The target was a phasin domain-containing protein from Bacteroidota, possibly a single domain of the full protein. Its binding site lay across helical segments and a short loop, and mixed nonpolar side chains with charged ones.

Target sequence: MGFTACNSKIDEKTLSEINQFGTDWTALGEQASTWSQQLTETATQAKEFAAKQSEMVATTANIKDEAMKAKIAEMAQSATANSEKLESMTTEWNSFKTTWDETTTQFTEWKEKVAKGEIKPADAVKGLADFKTKMSDAQARFESWNTAYAETKTSCDQNMAAADELAKSIENPSAKK

The starting design was a 71-residue minibinder: MSLREKIMEKIEEFRRELKKQKNREKAKKELKKKLKEIKEMIEEDGDDDEDLFDEFEERLYLIFYAVQMRS

This is the structural model for those sequences.
């Protein structure tokens, strides 16, 4: 770059990297939004199923088949635990979403100032690095949540399958010896 | 038809109607109503057998569970 004027201007590489960050941030946000919809749907289903199983513990409280009663209670307890884990993830996600939206606003306003020449070149480089750290931290948290979600979803599916199998055996007792 | 066969027919009728019912509060009311009907059938037969009622009460609760879990 030329000496006098170029020392006061942000170079094309930095501007390109700022634009690329914006694209990457938006893409991550869209992925997170899709995952959030999945989490919400599963949490709603798990809560309804846990509530239904809890009602069945009460409805079957007086049956004399103690093994059956214990199995119904165990499955209800598992369903409740799964629902509580998903609700905890939802609460953590909502807090994260608030921070995400604040950072998106900060980036958008900062990028506008960069475009207006209101940010010194060295400060633009540092600011971009700070935003990249925020994205790296967000990605790490999202990976952790996605892992916990997958484990909990598997547990929910196993619980639903176990309840379905018990229901089948009740409806078809002659199929057993 | 024996009393047991009449009661089992009522239970199967309940199972069919319960599978059509989407409202859980109405389903619970139907359960209570069916329990009362079965108790009255046993008392009407002059048997007043609490063991017999307990047997069918337990069966009805389990059928209710099975339909609810698969609905």
């Amino acid at each position: 770059m030329g000496f006098t004027a170029c020392n006061s201007k942000i170079d094309e590489k930095t501007l390109s990297e700022i634009n690329q960050f914006g694209t990457d941030w938006t893409a991550l946000g869209e992925q997170a939004s899709t995952w959030s919809q999945q989490l919400t749907e599963t949490a709603t289903q798990a809560k309804e199923f846990a509530a239904k199983q809890s009602e069945m513990v009460a409805t079957t409280a007086n049956i004399k088949d103690e093994a059956m009663k214990a199995k119904i209670a165990e499955m209800a307890q598992s369903a409740t635990a799964n629902s509580e884990k998903l609700e905890s993830m939802t609460t953590e996600w909502n807090s994260f979403k608030t921070t995400w939206d604040e950072t998106t606003t900060q980036f958008t306003e900062w990028k506008e100032k960069v475009a207006k020449g209101e940010i010194k070149p060295a400060d633009a480089v540092k600011g971009l690095a700070d935003f990249k750290t925020k994205m790296s931290d967000a990605q790490a948290r999202f990976e952790s949540w996605n892992t916990a979600y997958a484990e909990t979803k598997t547990s929910c599916d196993q619980n639903m399958a176990a309840a379905d199998e018990l229901a089948k055996s009740i409806e078809n007792p002659s199929a057993k010896k | 038809m024996s009393l047991r066969e009449k009661i089992m027919e009522k239970i199967e009728e309940f199972r069919r109607e319960l599978k059509k019912q989407k409202n859980r509060e109405k389903a619970k009311k139907e359960l209570k109503k069916k329990l009362k009907e079965i108790k009255e059938m046993i008392e009407e037969d002059g048997d007043d057998d609490e063991d017999l009622f307990d047997e069918f009460e337990e069966r009805l609760y389990l059928i209710f569970y099975a339909v609810q879990m698969r609905s």

The binder's third helix supplied most of the starting interface, facing target residues that included Met56, Ile63, Ile72, Leu166 and Ile170, while its second helix reached target Glu55. All structures and binding effects here were computed, and none is an experimental finding. Each candidate was compared with the parent sequence, meaning the best design up to that point.

## Candidate 1: R24D+M69Y

R24D+M69Y was predicted to be very harmful. In the parent, binder Arg24 on helix 2 formed a salt bridge with target Glu55, and Met69 on helix 3 lay against target Phe49, Lys52, Gln53 and Ala163. The candidate could not be placed reliably on the target. Charge repulsion from the aspartate or crowding by the tyrosine could have been responsible.

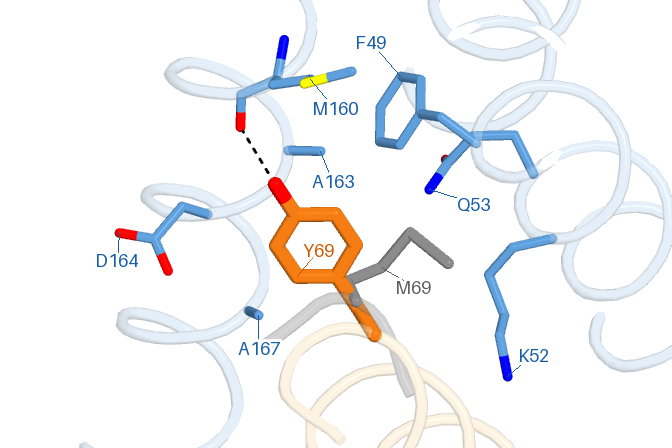
M69Y near target Phe49, Lys52, Gln53 and Ala163, with the old side chain gray, the new one orange and target residues blue. Each close-up shows one of several predicted models, with close polar atoms joined by dashes; some don't hold up in repeat predictions, and the text doesn't count them.

## Candidate 2: L62Y

L62Y, on helix 3, was also predicted to be very harmful. The leucine had rested on target Ile170. Tyrosine kept that contact, reached target Ile63 and Met68, and hydrogen-bonded to Asp65, while binder Met69 lost touch with target Ala163. The added contacts did not explain the decline, though the large ring may have fitted poorly.

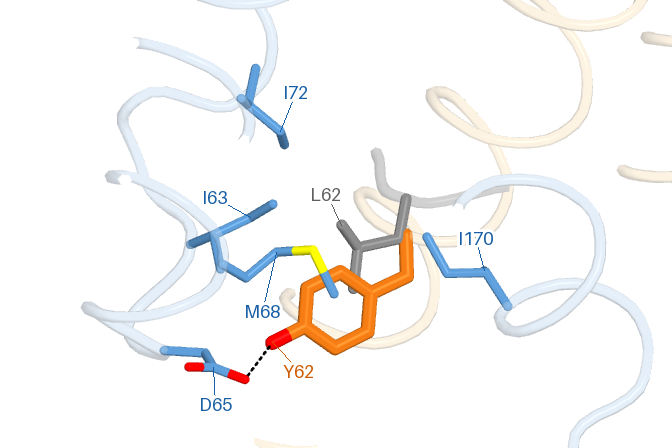
L62Y among target Ile63, Asp65, Met68 and Ile170.

## Candidate 3: R70H

R70H was predicted to be strongly harmful. Near the end of helix 3, arginine had formed salt bridges with target Asp164 and Glu171 and touched Ala167 and Lys168. Histidine retained only a hydrogen bond to Asp164 and contact with Ala167, and binder Gln68 slipped off target Met56. The contacts left open whether the lost interactions or the ring itself mattered more.

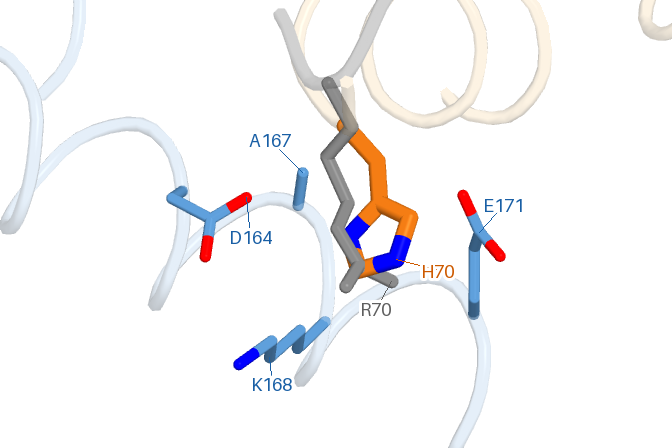
R70H beside target Asp164, Ala167, Lys168 and Glu171.

## Candidate 4: R24K+Q68I

The pair R24K+Q68I was predicted to be harmful. Lysine preserved the salt bridge to target Glu55. On helix 3, isoleucine kept the backbone hydrogen bond to target Lys52 but lost the glutamine's contact with Met56. Binder Tyr65 gained a hydrogen bond to target Gln53, and Met69 traded target Ala163 for Met56. Local repacking may have been unfavorable, but this candidate could not separate the substitutions.

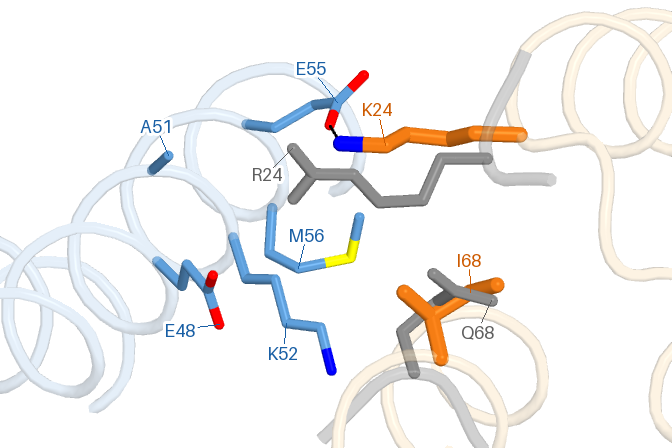
R24K+Q68I with target Lys52, Glu55 and Met56.

## Candidate 5: R15Q

R15Q, on helix 1, was predicted to be helpful and became the parent sequence. Arginine had only grazed target Glu171, whereas glutamine hydrogen-bonded to it. Binder Lys19 also gained a salt bridge to Glu171, and Met69 reached target Met56. The shorter, neutral amide may have made room for the lysine to approach the same carboxylate.

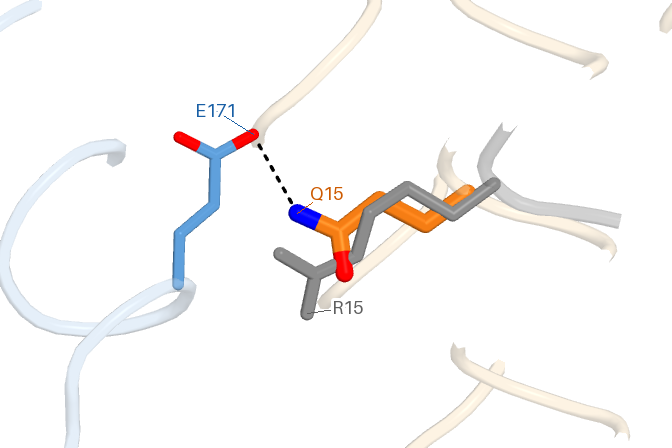
R15Q next to target Glu171.

## Candidate 6: M69N

For M69N, the predicted effect was very harmful. Binder Met69 had nestled among target Phe49, Lys52, Gln53, Met56 and Ala163, but asparagine offered only a hydrogen bond to Gln53. A short polar side chain probably could not replace the flexible, nonpolar methionine in that space.

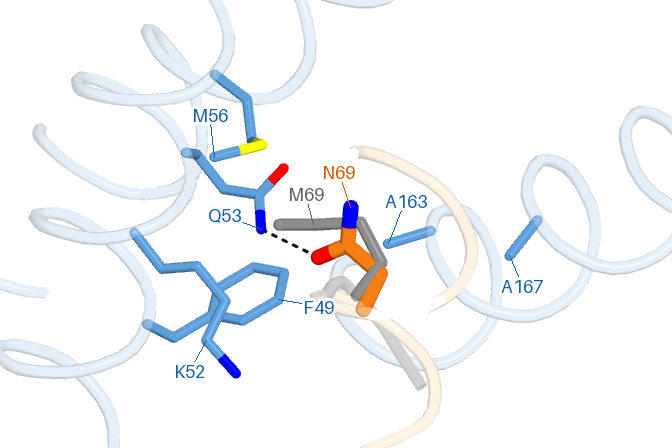
M69N among target Phe49, Lys52, Gln53, Met56 and Ala163.

## Candidate 7: K33N

K33N was predicted to be harmless, with no gain to carry forward. Neither side chain at this helix 2 position touched the target consistently, which likely explained the tolerance. Binder Tyr61 lost its contact with target Thr59 at no evident cost.

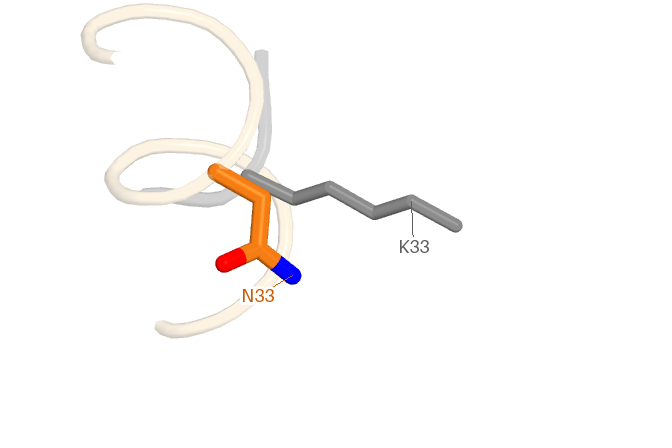
K33N, with no target residue close enough to be drawn.

## Candidate 8: R24K

On its own, R24K was predicted to be harmless, and the parent stayed unchanged. Lysine gave up the arginine's contact with target Lys52 but kept the salt bridge to Glu55, so either positive side chain seemed adequate. This pointed toward Q68I as the problem in candidate 4, although the parent had differed.

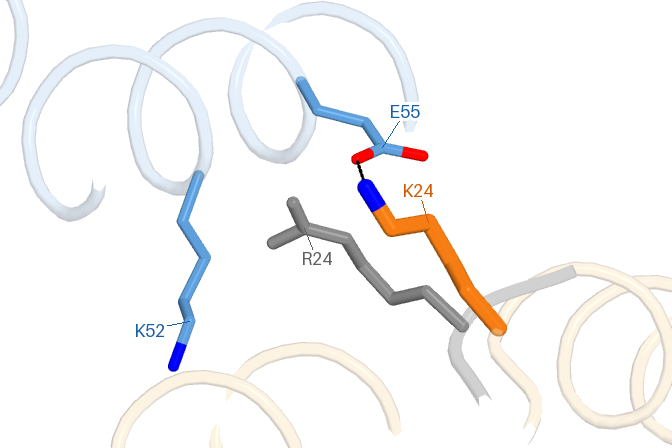
R24K facing target Lys52 and Glu55.

## Candidate 9: E58R

The charge reversal E58R was predicted to be harmless and was not retained. On helix 3, glutamate had touched target Ile63 and hydrogen-bonded to the Lys64 backbone, despite lying near the negative Asp65. Arginine exchanged these interactions for a salt bridge with Asp65. Binder Leu62 gained contact with target Met68, but Asp54 lost its salt bridge to target Lys64. Gains and losses apparently balanced.

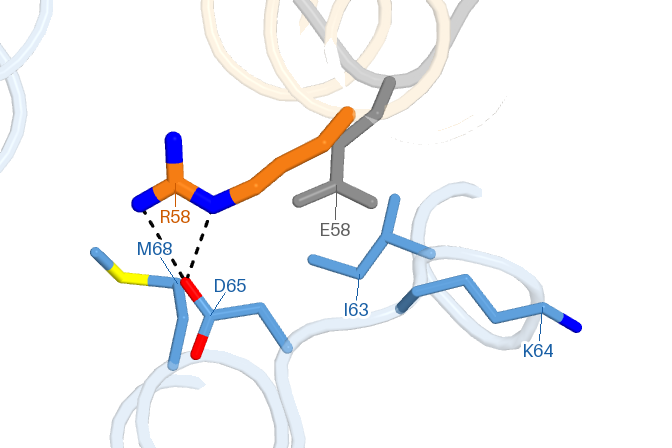
E58R beside target Ile63, Lys64 and Asp65.

## Candidate 10: L62V+A66V

Together, L62V+A66V were predicted to be severely harmful. Binder Leu62 had touched target Ile170, and Ala66, a helical turn away, had sat against target Ala167, Ile170 and Glu171. No dependable bound arrangement emerged. Valine could have crowded position 66 or underfilled position 62, and it is also less favorable in helices than either original residue.

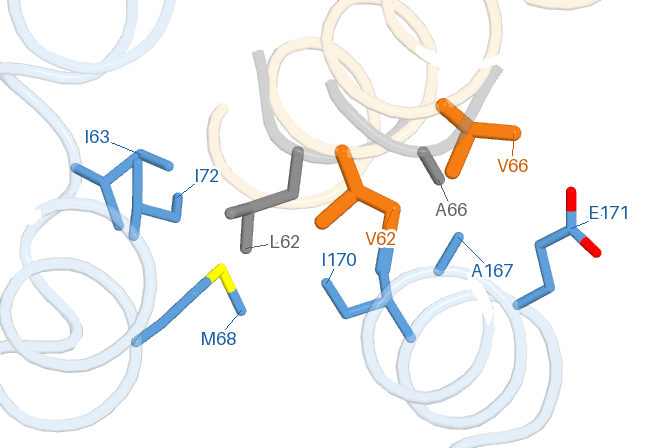
L62V+A66V near target Ile63, Ala167, Ile170 and Glu171.

## Candidate 11: L62Y

Tried on the parent carrying R15Q, L62Y was again predicted to be very harmful. Tyrosine once more extended beyond target Ile170 to Ile63, Met68 and Asp65. Binder Lys19 lost its salt bridge to target Glu171, Met69 left target Ala163, and Glu25 approached the like-charged target Glu55. These scattered changes suggested that the ring shifted the binder's seating.

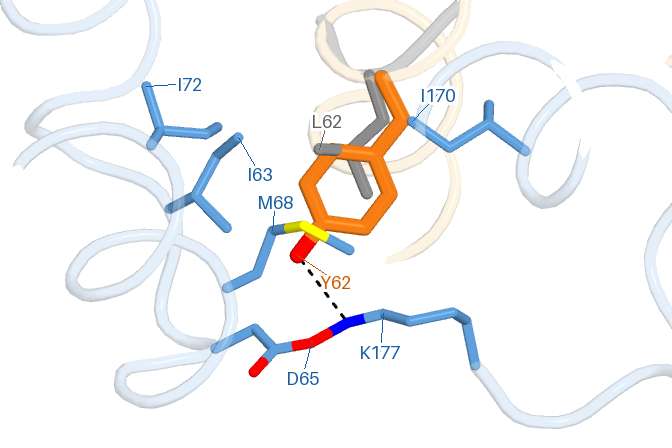
L62Y with target Ile63, Asp65, Met68 and Ile170.

## Candidate 12: Y61L

Y61L was predicted to be helpful and entered the parent sequence. On helix 3, tyrosine had touched target Thr59 and Ile63, while leucine kept only Ile63. The contacts alone did not account for the gain, but a compact, helix-favoring side chain may have settled more easily against the target loop.

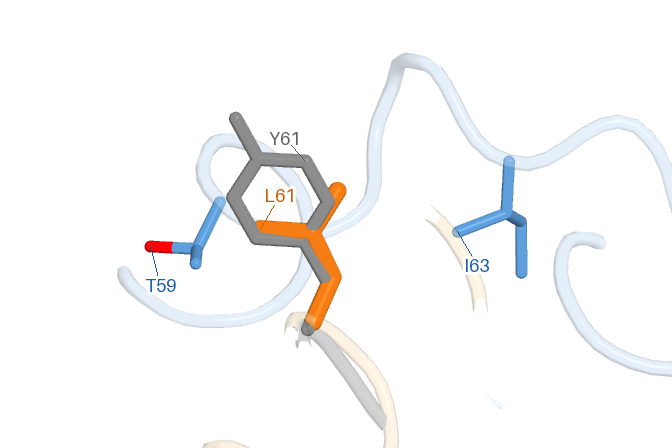
Y61L against target Thr59 and Ile63.

## Candidate 13: K19E+L62V

A harmful effect was predicted for K19E+L62V. Glutamate on helix 1 lost the lysine's salt bridge to target Glu171, as expected for a charge reversal. Valine kept the leucine's contacts with target Met68 and Ile170 and added Ile63. Elsewhere, binder Arg70 disengaged from target Asp164 and Ala167, while Arg24 gained a salt bridge to target Glu48. Neither substitution could be blamed individually.

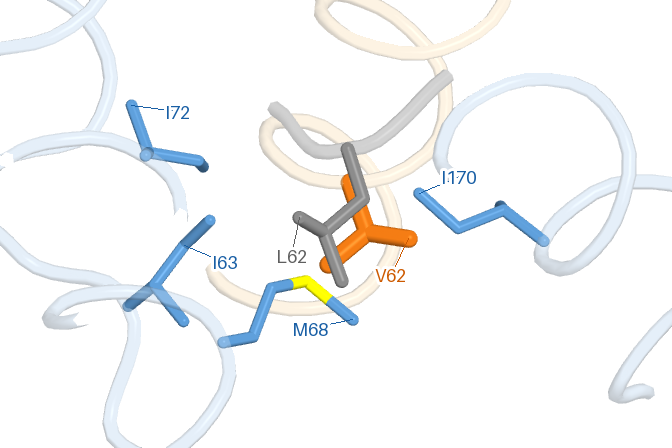
L62V among target Ile63, Met68, Ile72 and Ile170.

## Candidate 14: E58D+Q68V

E58D+Q68V was predicted to be helpful, and both substitutions were carried forward. Aspartate kept the contact with target Ile63 and the hydrogen bonds to the Lys64 and Asp65 backbone. It also touched Lys64 and no longer showed the close like-charge approach to Asp65. Valine preserved the backbone hydrogen bond to target Lys52 and, unlike the earlier isoleucine, rested on both Lys52 and Met56. Shorter side chains may have allowed a closer fit, although the credit could not be divided.

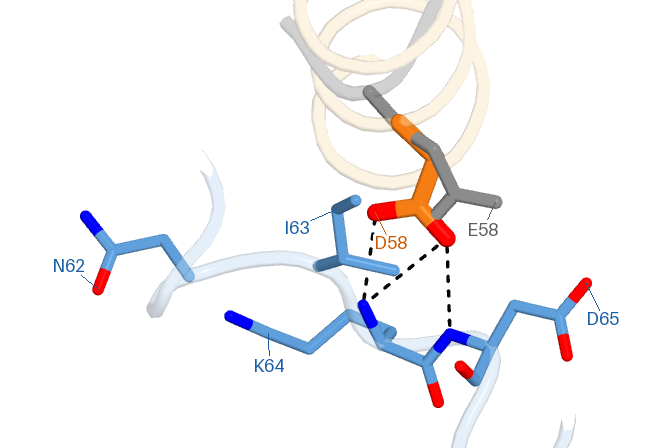
E58D beside target Asn62, Ile63, Lys64 and Asp65.

## Candidate 15: Y65W

Y65W was predicted to be harmless but was not adopted. Binder Tyr65, on helix 3, already lay against target Met56, Ile72, Leu166 and Ile170. Tryptophan kept these and added Thr60, Met75, Ala163 and Ala167. This largely nonpolar pocket seemed to accept either aromatic side chain without rewarding extra bulk.

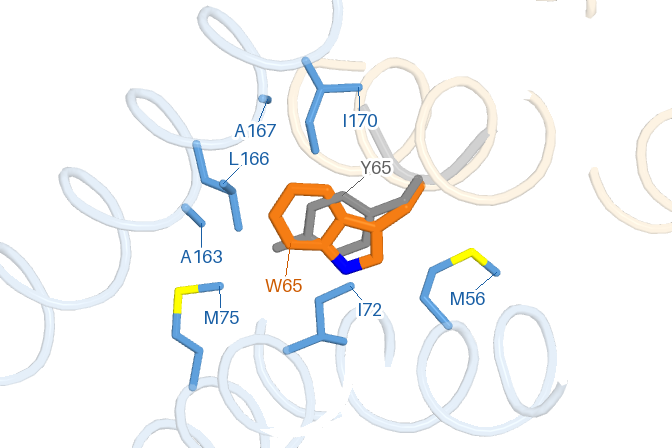
Y65W among target Met56, Ile72, Met75, Leu166 and Ile170.

## Candidate 16: R70E

R70E was predicted to be harmless, leaving the parent in place. Glutamate kept contact with target Ala167 but replaced the salt bridges to Asp164 and Glu171 with like-charge proximity, and binder Met69 lost target Met56. The contacts did not explain this tolerance. In this parent the salt bridges appeared dispensable, so lost charge alone was a doubtful explanation for the earlier R70H result.

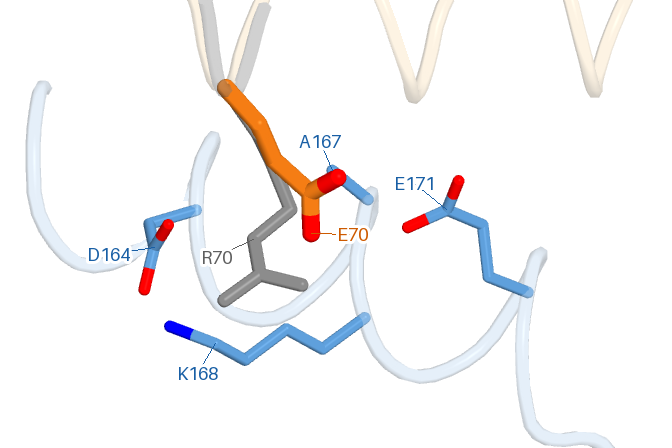
R70E beside target Asp164, Ala167, Lys168 and Glu171.

## The final design

The best design was candidate 14, which carried R15Q+E58D+Y61L+Q68V. It was predicted to be a large improvement over the start, with a confidently modelled interface.

Final sequence: MSLREKIMEKIEEFQRELKKQKNREKAKKELKKKLKEIKEMIEEDGDDDEDLFDEFEDRLLLIFYAVVMRS

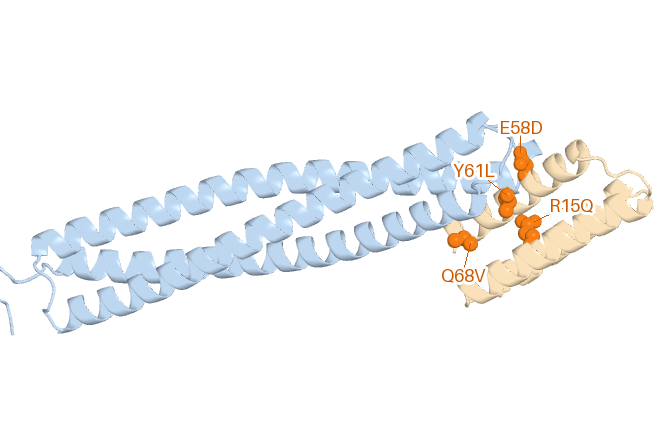
The final complex, with the target pale blue, the binder pale orange and the side chains that differ from the start as orange spheres.

## What the predictions favored

The predictions favored a nonpolar face on binder helix 3, with leucines at 61 and 62 near target Ile63, tyrosine or tryptophan at 65 between target Met56 and Ile170, and methionine at 69 beside target Phe49. Binder Phe64 and Ala66 completed that face, although neither was varied alone. Aspartate at 58, bonding to the target loop's backbone, and valine at 68, against target Met56, were favored as a pair.

Around this core, the best design placed binder Gln15 and Lys19 at target Glu171, and Arg24 and Lys28 at target Glu55. Lysine served equally at 24, and position 70 accepted arginine or glutamate.

The clearest substitutions to avoid were tyrosine at 62, asparagine at 69 and histidine at 70. R24D+M69Y, R24K+Q68I, L62V+A66V and K19E+L62V were disfavored as combinations. Overall, side chains that fitted the available space appeared to matter more for predicted binding than additional contacts did.